# Designing a minibinder for acetyltransferase YpeA

The target is acetyltransferase YpeA from Clostridia.

Target sequence: MIIRQMDINDYEEILKLWTEVPNVESNQLQSKDKLERFLRKNSSYNLVCQVNNKIIGTLLCGSDGQRAHIYHLAIREDYRSKETESYMINELIRKLKKDGVEECSLFVRDYNYEEQDFWITEGWKESRELLIFSRKL

Starting binder sequence: MSPVERVLAYVRRRLRAYRRRVARQGRPPTRRERSDFLVDLLQGAADVFIENGGDFSDWFDIVEEVLRRA

Structure prediction before any mutation:
């Protein structure tokens, strides 16, 4: 299992993966030119995971040098496990720490307790600034 | 239009449509419905931002603005 930077030459394989993963809620990156532009501006933290020279997972993350945000984490169903997710996230965190980034965030639905528990187990914590706002009416 | 301006235009359209939909419903949205909308809104904002070549240095300001408006 190899984790490396995403390259624009990966586009067709990535697009296929994103169409196969049922929980990828946003696949508006259907333009190769637009993905290429994003990768150039946000180059360090967009990762692919490979097994036997096939891409089985993708992670899109951007950073301003102080904070980072994970936009997408998609793993092919037959490789989906807590170990695979942890491996990709830990490689991202290692790179972010090396570069002096102080915080990384992502969005989780407030009713998705299983996903929240996963992130808590991985050493993440809930932040009011990055969670769904709710207000009793 | 800049990437930031395009994102904010997208957010305004989505919020207006959502608020009209909630008003037609005749009941307040559930917690699940609000959570789904907000995450979908933020994810859609990210997609518009990426699609228009946004510089990540603007991203957290956008998130704060979306959360303030929602």

Every structure and binding outcome here is a computed prediction, not a measurement.

## 1. What do Ser35→Arg and Ala46→Arg do in binder helix 2?

Result: Computed binding goes down sharply. Ser35 hydrogen-bonds to target Asp110 and touches Tyr111, while Ala46 rests against target Tyr71. Both swaps add bulk and positive charge, but the variant has no reliable pose to show what causes the drop. The starting binder remains the working design.

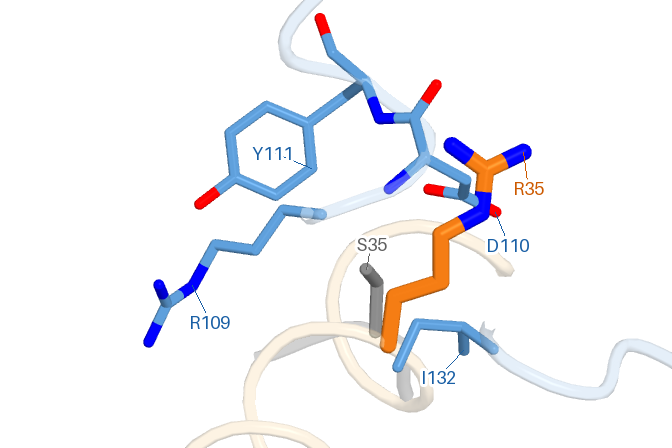
Ser35→Arg overlaid on the earlier pose near target Asp110 and Tyr111, with the old side chain gray, the new one orange and target residues blue. These views use one predicted model apiece and draw its polar contacts as dashes; a bond that most other predictions lack is treated as absent in the text.

## 2. What about Arg31→Trp and Arg32→Gln in helix 2?

Result: Predicted binding is essentially unchanged. Trp31 trades a salt bridge to target Asp110 for a hydrogen bond and adds contact with Tyr111 and Tyr113, which may offset the lost charge pairing. Gln32 touches target Tyr111 as the arginine does. Neither swap is kept.

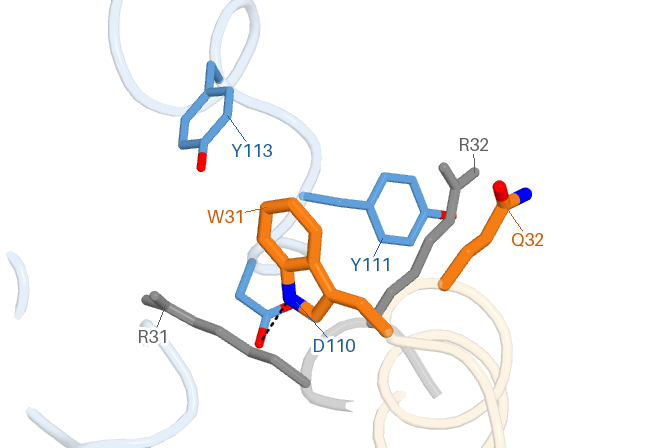
Arg31→Trp and Arg32→Gln beside target Asp110, Tyr111 and Tyr113.

## 3. How do Ser35→Asp and Asn52→Thr fare in helix 2?

Result: Predicted affinity stays about level. Asp35 gives up serine's hydrogen bonds to target Asp110 and only grazes Leu131. Thr52 brushes target Arg37, where asparagine has no steady partner. Binder Arg31 and Asp36 also lose salt bridges, so this polar network seems dispensable. The pair is set aside.

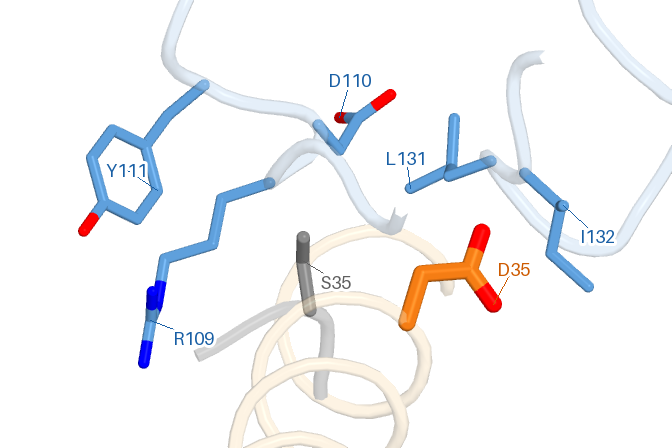
Ser35→Asp near target Asp110, Tyr111 and Leu131.

## 4. What comes of Glu51→Gln in helix 2 and Phe60→Tyr in helix 3?

Result: Computed binding holds roughly steady. Neutral Gln51 replaces a salt bridge to target Lys34 with hydrogen bonds to the backbone of Gln28 and Leu29. Tyr60 stays against target Arg67 and adds hydrogen bonds to Ser105 and the Ala68 backbone. These bring no net gain, and the working design stands.

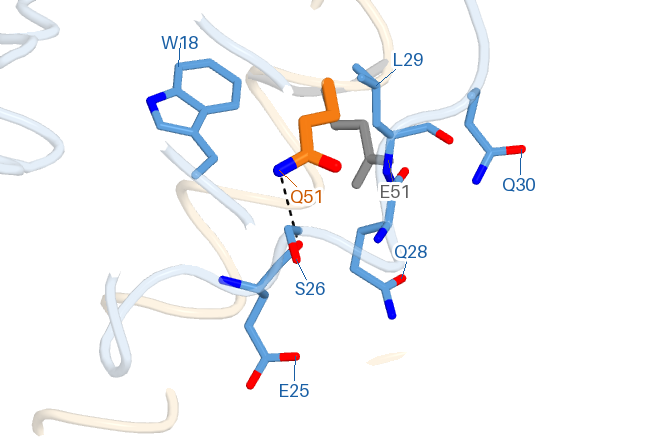
Glu51→Gln near target Gln28 and Leu29, with the old binder overlaid on the new pose.

## 5. What happens with Arg34→Lys in helix 2 and Ser57→Leu in helix 3?

Result: Predicted binding is reduced. Both original residues are peripheral: Arg34 skims target Ser134 and Arg135, and Ser57 skims Asp64. Such light contacts do not explain the drop, and the variant cannot be placed reliably. Both swaps are discarded.

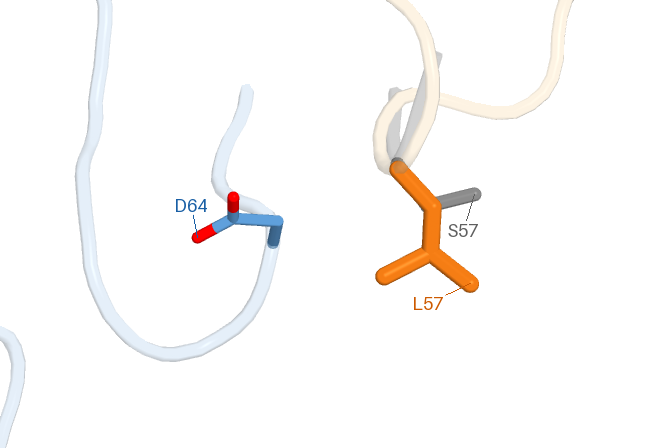
Ser57→Leu beside target Asp64.

## 6. How does the binder respond to Phe49→Tyr in helix 2 and Phe56→Arg in helix 3?

Result: Predicted affinity is far lower. Phe49 has no steady target contact, but Phe56 nestles among target Gly62, Ser63, Asp64, Ala68, His69 and Tyr71. A flexible, charged chain may be a poor substitute for that ring, though no dependable pose emerges and Tyr49 could contribute. Neither is kept.

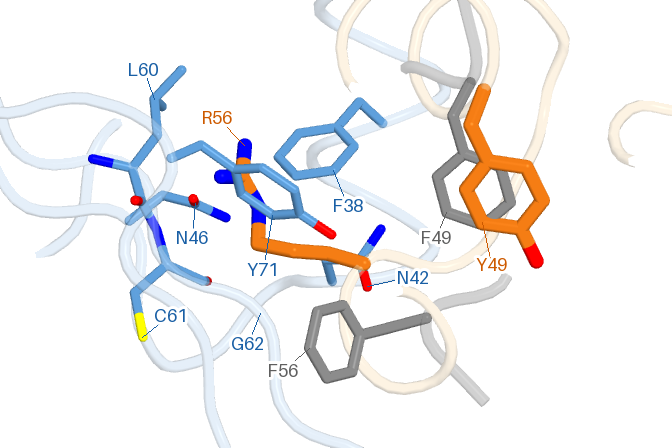
Phe56→Arg and Phe49→Tyr overlaid on the earlier pose near target Phe38, Gly62 and Tyr71.

## 7. What do Gln43→Tyr in helix 2 and Phe56→His in helix 3 do?

Result: Predicted binding is about the same. Gln43 hydrogen-bonds to the backbone of target Tyr71; Tyr43 instead bonds to that of Phe107 and lies against Phe107 and Arg109. His56 retains much of phenylalanine's footprint and hydrogen-bonds to target Gly62 and Tyr71, suggesting that a compact polar ring can fit. The working design stays.

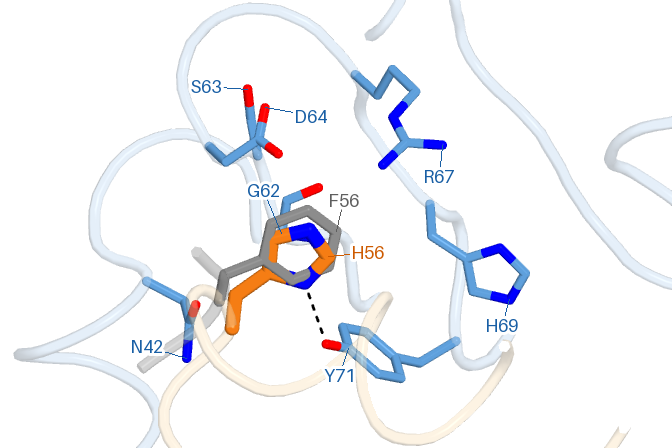
Phe56→His among target Asn42, Gly62, Ser63, Asp64 and Tyr71.

## 8. What about Arg32→Met in helix 2 and Phe56→Tyr in helix 3?

Result: Computed binding goes down. Met32 removes a charge from a position touching target Tyr111, and Tyr56 adds a hydroxyl to the ring seated by target Gly62 and Tyr71. The hydroxyl may crowd that site, but the pose is too uncertain to tell. The pair is dropped.

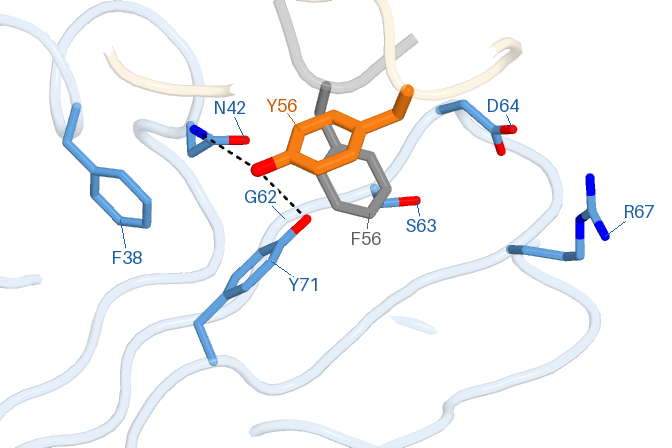
Phe56→Tyr near target Gly62, Ser63, Asp64 and Tyr71.

## 9. How do Ser35→Arg and Gln43→Ile fare in helix 2?

Result: Predicted affinity is higher, and both swaps enter the working design. Arg35 replaces serine's hydrogen bonds to target Asp110 with a salt bridge and reaches Leu131. Ile43 trades its predecessor's backbone hydrogen bond for contact with target Glu25, Phe107 and Arg109. Charge pairing and nonpolar packing may both help, although binder Asp36 loses its bridge to target Arg109 and now sits near the like-charged Asp110.

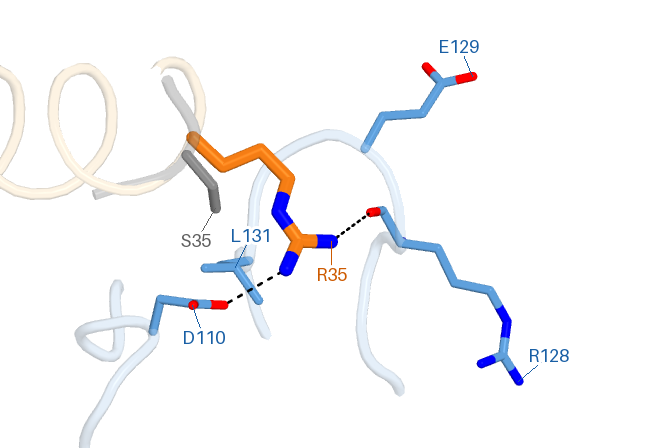
Ser35→Arg near target Asp110 and Leu131, with the old binder overlaid on the new pose.

## 10. What comes of Asp47→Arg in helix 2 and Trp59→Tyr in helix 3?

Result: Predicted binding is greatly reduced. Asp47 lies near the like-charged target Glu25, so reversing its charge looks reasonable. Trp59, however, covers target His69, Tyr71 and Phe107, where a hydroxyl-bearing ring may fit poorly. With no trustworthy pose, the cause stays open, and neither swap is kept.

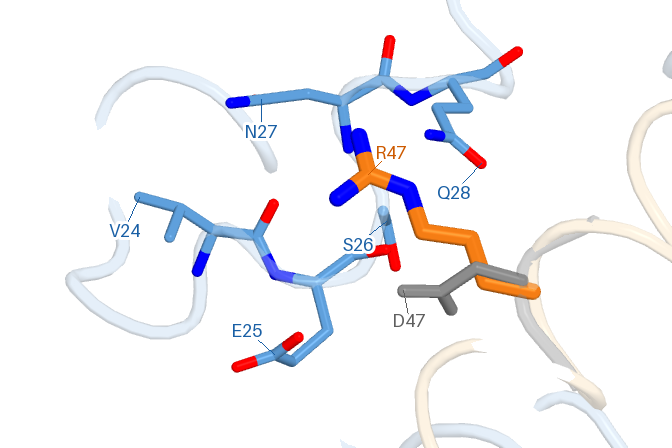
Asp47→Arg overlaid on the earlier pose near target Glu25, Ser26 and Gln28.

## 11. What happens with Asp36→Arg and Ala46→Arg in helix 2?

Result: Computed binding goes up sharply, and both swaps are carried forward. Arg36 turns a likely repulsion from target Asp110 into a salt bridge. Arg46 keeps alanine's contact with target Tyr71 and is long enough to hydrogen-bond to His69. The binder now holds both arginines from round 1, so their effect appears to depend on the residues at 36 and 43.

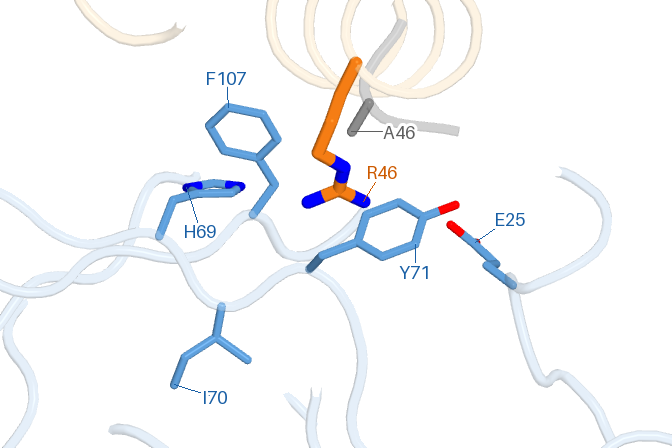
Ala46→Arg among target Glu25, His69, Tyr71 and Phe107.

## 12. What do Ile43→Met in helix 2 and Phe60→Gln in helix 3 do?

Result: Predicted affinity is much lower. Ile43 sits against target Phe107 and Arg109, while Phe60 spans target Asp64, Arg67, Ala68 and His69. Replacing a branched chain and a flat ring with flexible chains may loosen both patches, though the variant has no convincing pose. The working design stands.

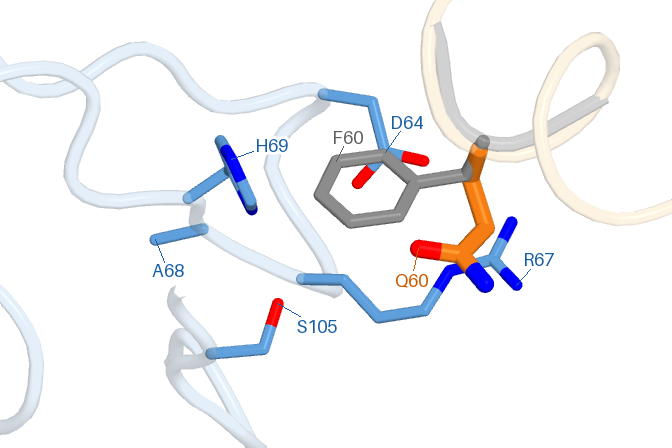
Phe60→Gln overlaid on the earlier pose near target Asp64, Arg67, Ala68 and His69.

## 13. What about Glu51→Tyr in helix 2 and Asp55→Asn in the following loop?

Result: Computed binding goes down. Tyr51 touches target Gln28 and Lys34 but loses glutamate's salt bridge to Lys34 and its backbone hydrogen bond to Arg37. Asn55 loses a faint contact with target Lys41 and Asn42. Removing two acids beside this basic stretch plausibly costs attraction, and both swaps are discarded.

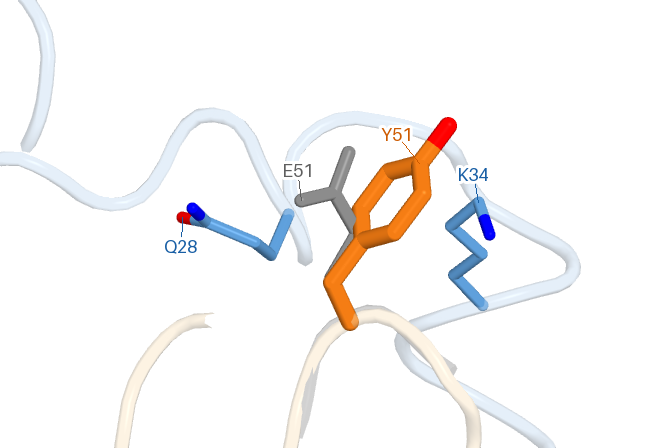
Glu51→Tyr beside target Gln28 and Lys34.

## 14. How do Phe60→Tyr and Leu67→Met fare in helix 3?

Result: Predicted binding is reduced. Tyr60 again hydrogen-bonds to target Ala68 and Ser105 but loses contact with Asp64 and His69, and binder Trp59 also leaves target His69. Met67 touches target Leu130 just as leucine does. The new hydrogen bonds may not repay the lost packing, and neither swap is kept.

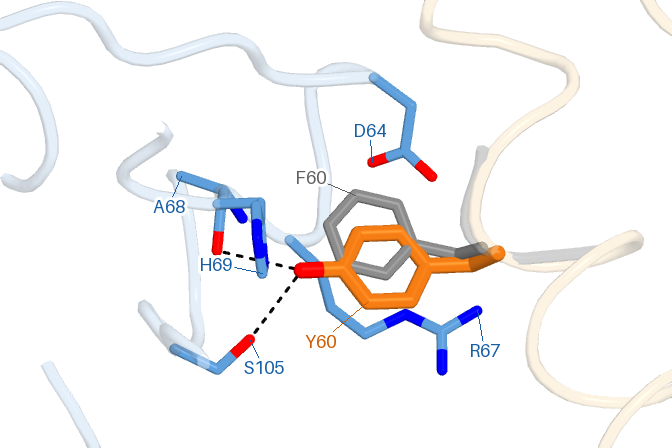
Phe60→Tyr among target Asp64, Arg67, Ala68, His69 and Ser105.

## 15. What comes of Arg46→Glu and Glu51→Lys in helix 2?

Result: Predicted affinity is lower. Glu46 preserves the contacts with target His69 and Tyr71 but brings negative charge near Glu25. Lys51 cannot form the salt bridge to target Lys34 and touches only Gln28. Either reversal may be mismatched to nearby charges, and the working design stays.

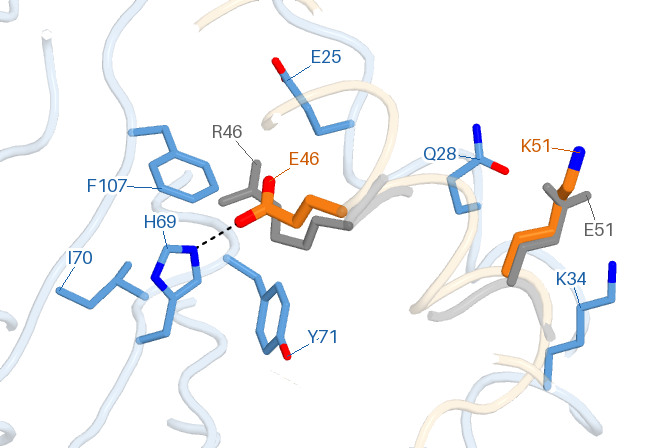
Arg46→Glu and Glu51→Lys near target Glu25, Lys34, His69 and Tyr71.

## 16. What happens with Arg32→His in helix 2 and Trp59→Met in helix 3?

Result: Computed binding goes down. Arg32 now has a salt bridge to target Asp110 and a hydrogen bond to Tyr113; His32 manages only a hydrogen bond to Asp110. Met59 keeps target His69 but loses Phe107. Both the charge and the ring may be missed, and the pair is dropped.

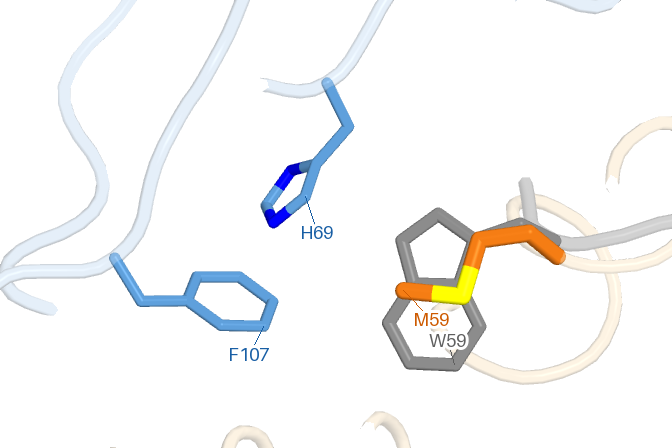
Trp59→Met beside target His69 and Phe107.

## 17. What do Arg46→His in helix 2 and Phe60→Ala in helix 3 do?

Result: Predicted binding is heavily reduced. His46 has less reach than the arginine that meets target His69 and Tyr71, and Ala60 removes the ring lying along target Arg67 to His69. Shortening both probably leaves gaps, although no reliable pose confirms this. Neither is kept.

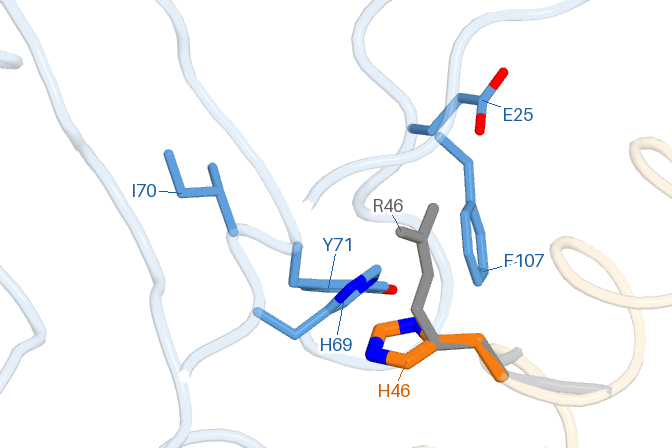
Arg46→His overlaid on the earlier pose near target Glu25, His69 and Tyr71.

## 18. How do Ser57→Lys and Trp59→Phe fare in helix 3?

Result: Predicted affinity is far higher, and both swaps are kept. Lys57, like serine, only grazes target Asp64, though its charge is complementary. Phe59 holds target His69 and Phe107 with a smaller ring. This may let the helices settle closer: binder Leu42 gains contact with target Ile132, and Arg46 now lies against His69. Binder Arg31 also gains a salt bridge to target Glu129. Neither swap can be credited alone.

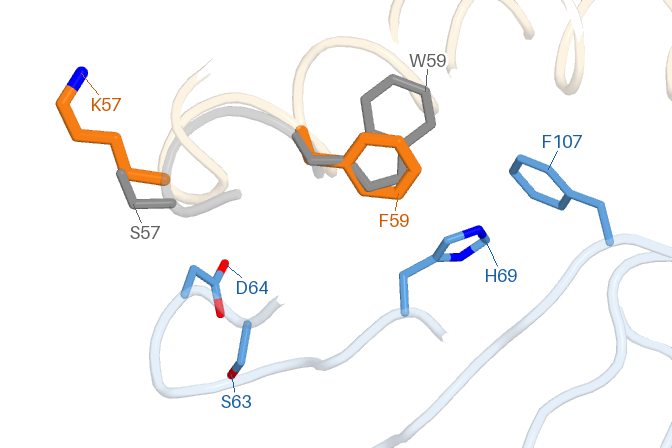
Trp59→Phe and Ser57→Lys near target Asp64, His69 and Phe107.

## What does this target want from a binder?

The best design carries Ser35→Arg, Asp36→Arg, Gln43→Ile, Ala46→Arg, Ser57→Lys and Trp59→Phe. Its predicted affinity is far higher than the starting binder's, and its modelled interface is confident.

Final binder sequence: MSPVERVLAYVRRRLRAYRRRVARQGRPPTRRERRRFLVDLLIGARDVFIENGGDFKDFFDIVEEVLRRA

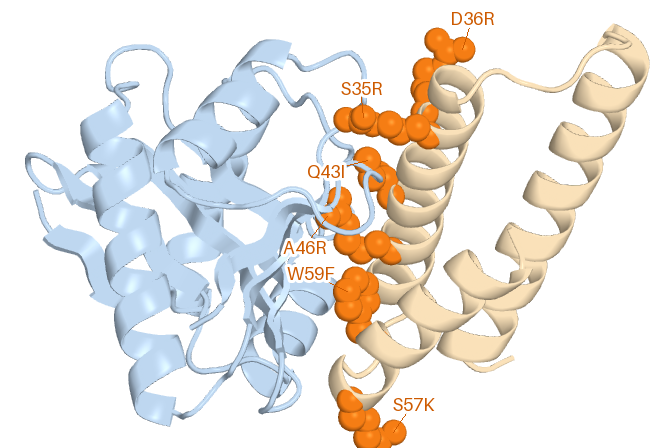
The final complex, with the target pale blue, the binder pale orange and side chains that differ from the start as orange spheres.

The predictions favor a nonpolar core. Binder Leu42, Ile43 and Phe59 gather around target Phe107, Ile50 meets target Phe38 and Tyr71, and Phe56 and Phe60 cover the target's Gly62 to His69 stretch. Binder Arg46 adds a long, positive side chain that contacts target His69, Tyr71 and Phe107 and pairs with Glu25.

Around the core, they favor matched charges. Binder arginines at 31, 32, 35 and 36 face target Asp110, Glu126 and Glu129, while binder Asp40, Glu51 and Glu64 pair with target Arg109, Lys34 and Arg128, respectively.

They argue against removing the rings at 56, 59 or 60, shortening Arg46, or reversing the charges at 46 and 51. Extra hydrogen bonds from tyrosine at 60 bring no predicted gain. Since every swap comes paired with another, these preferences are inferences, and each may depend on its neighbors.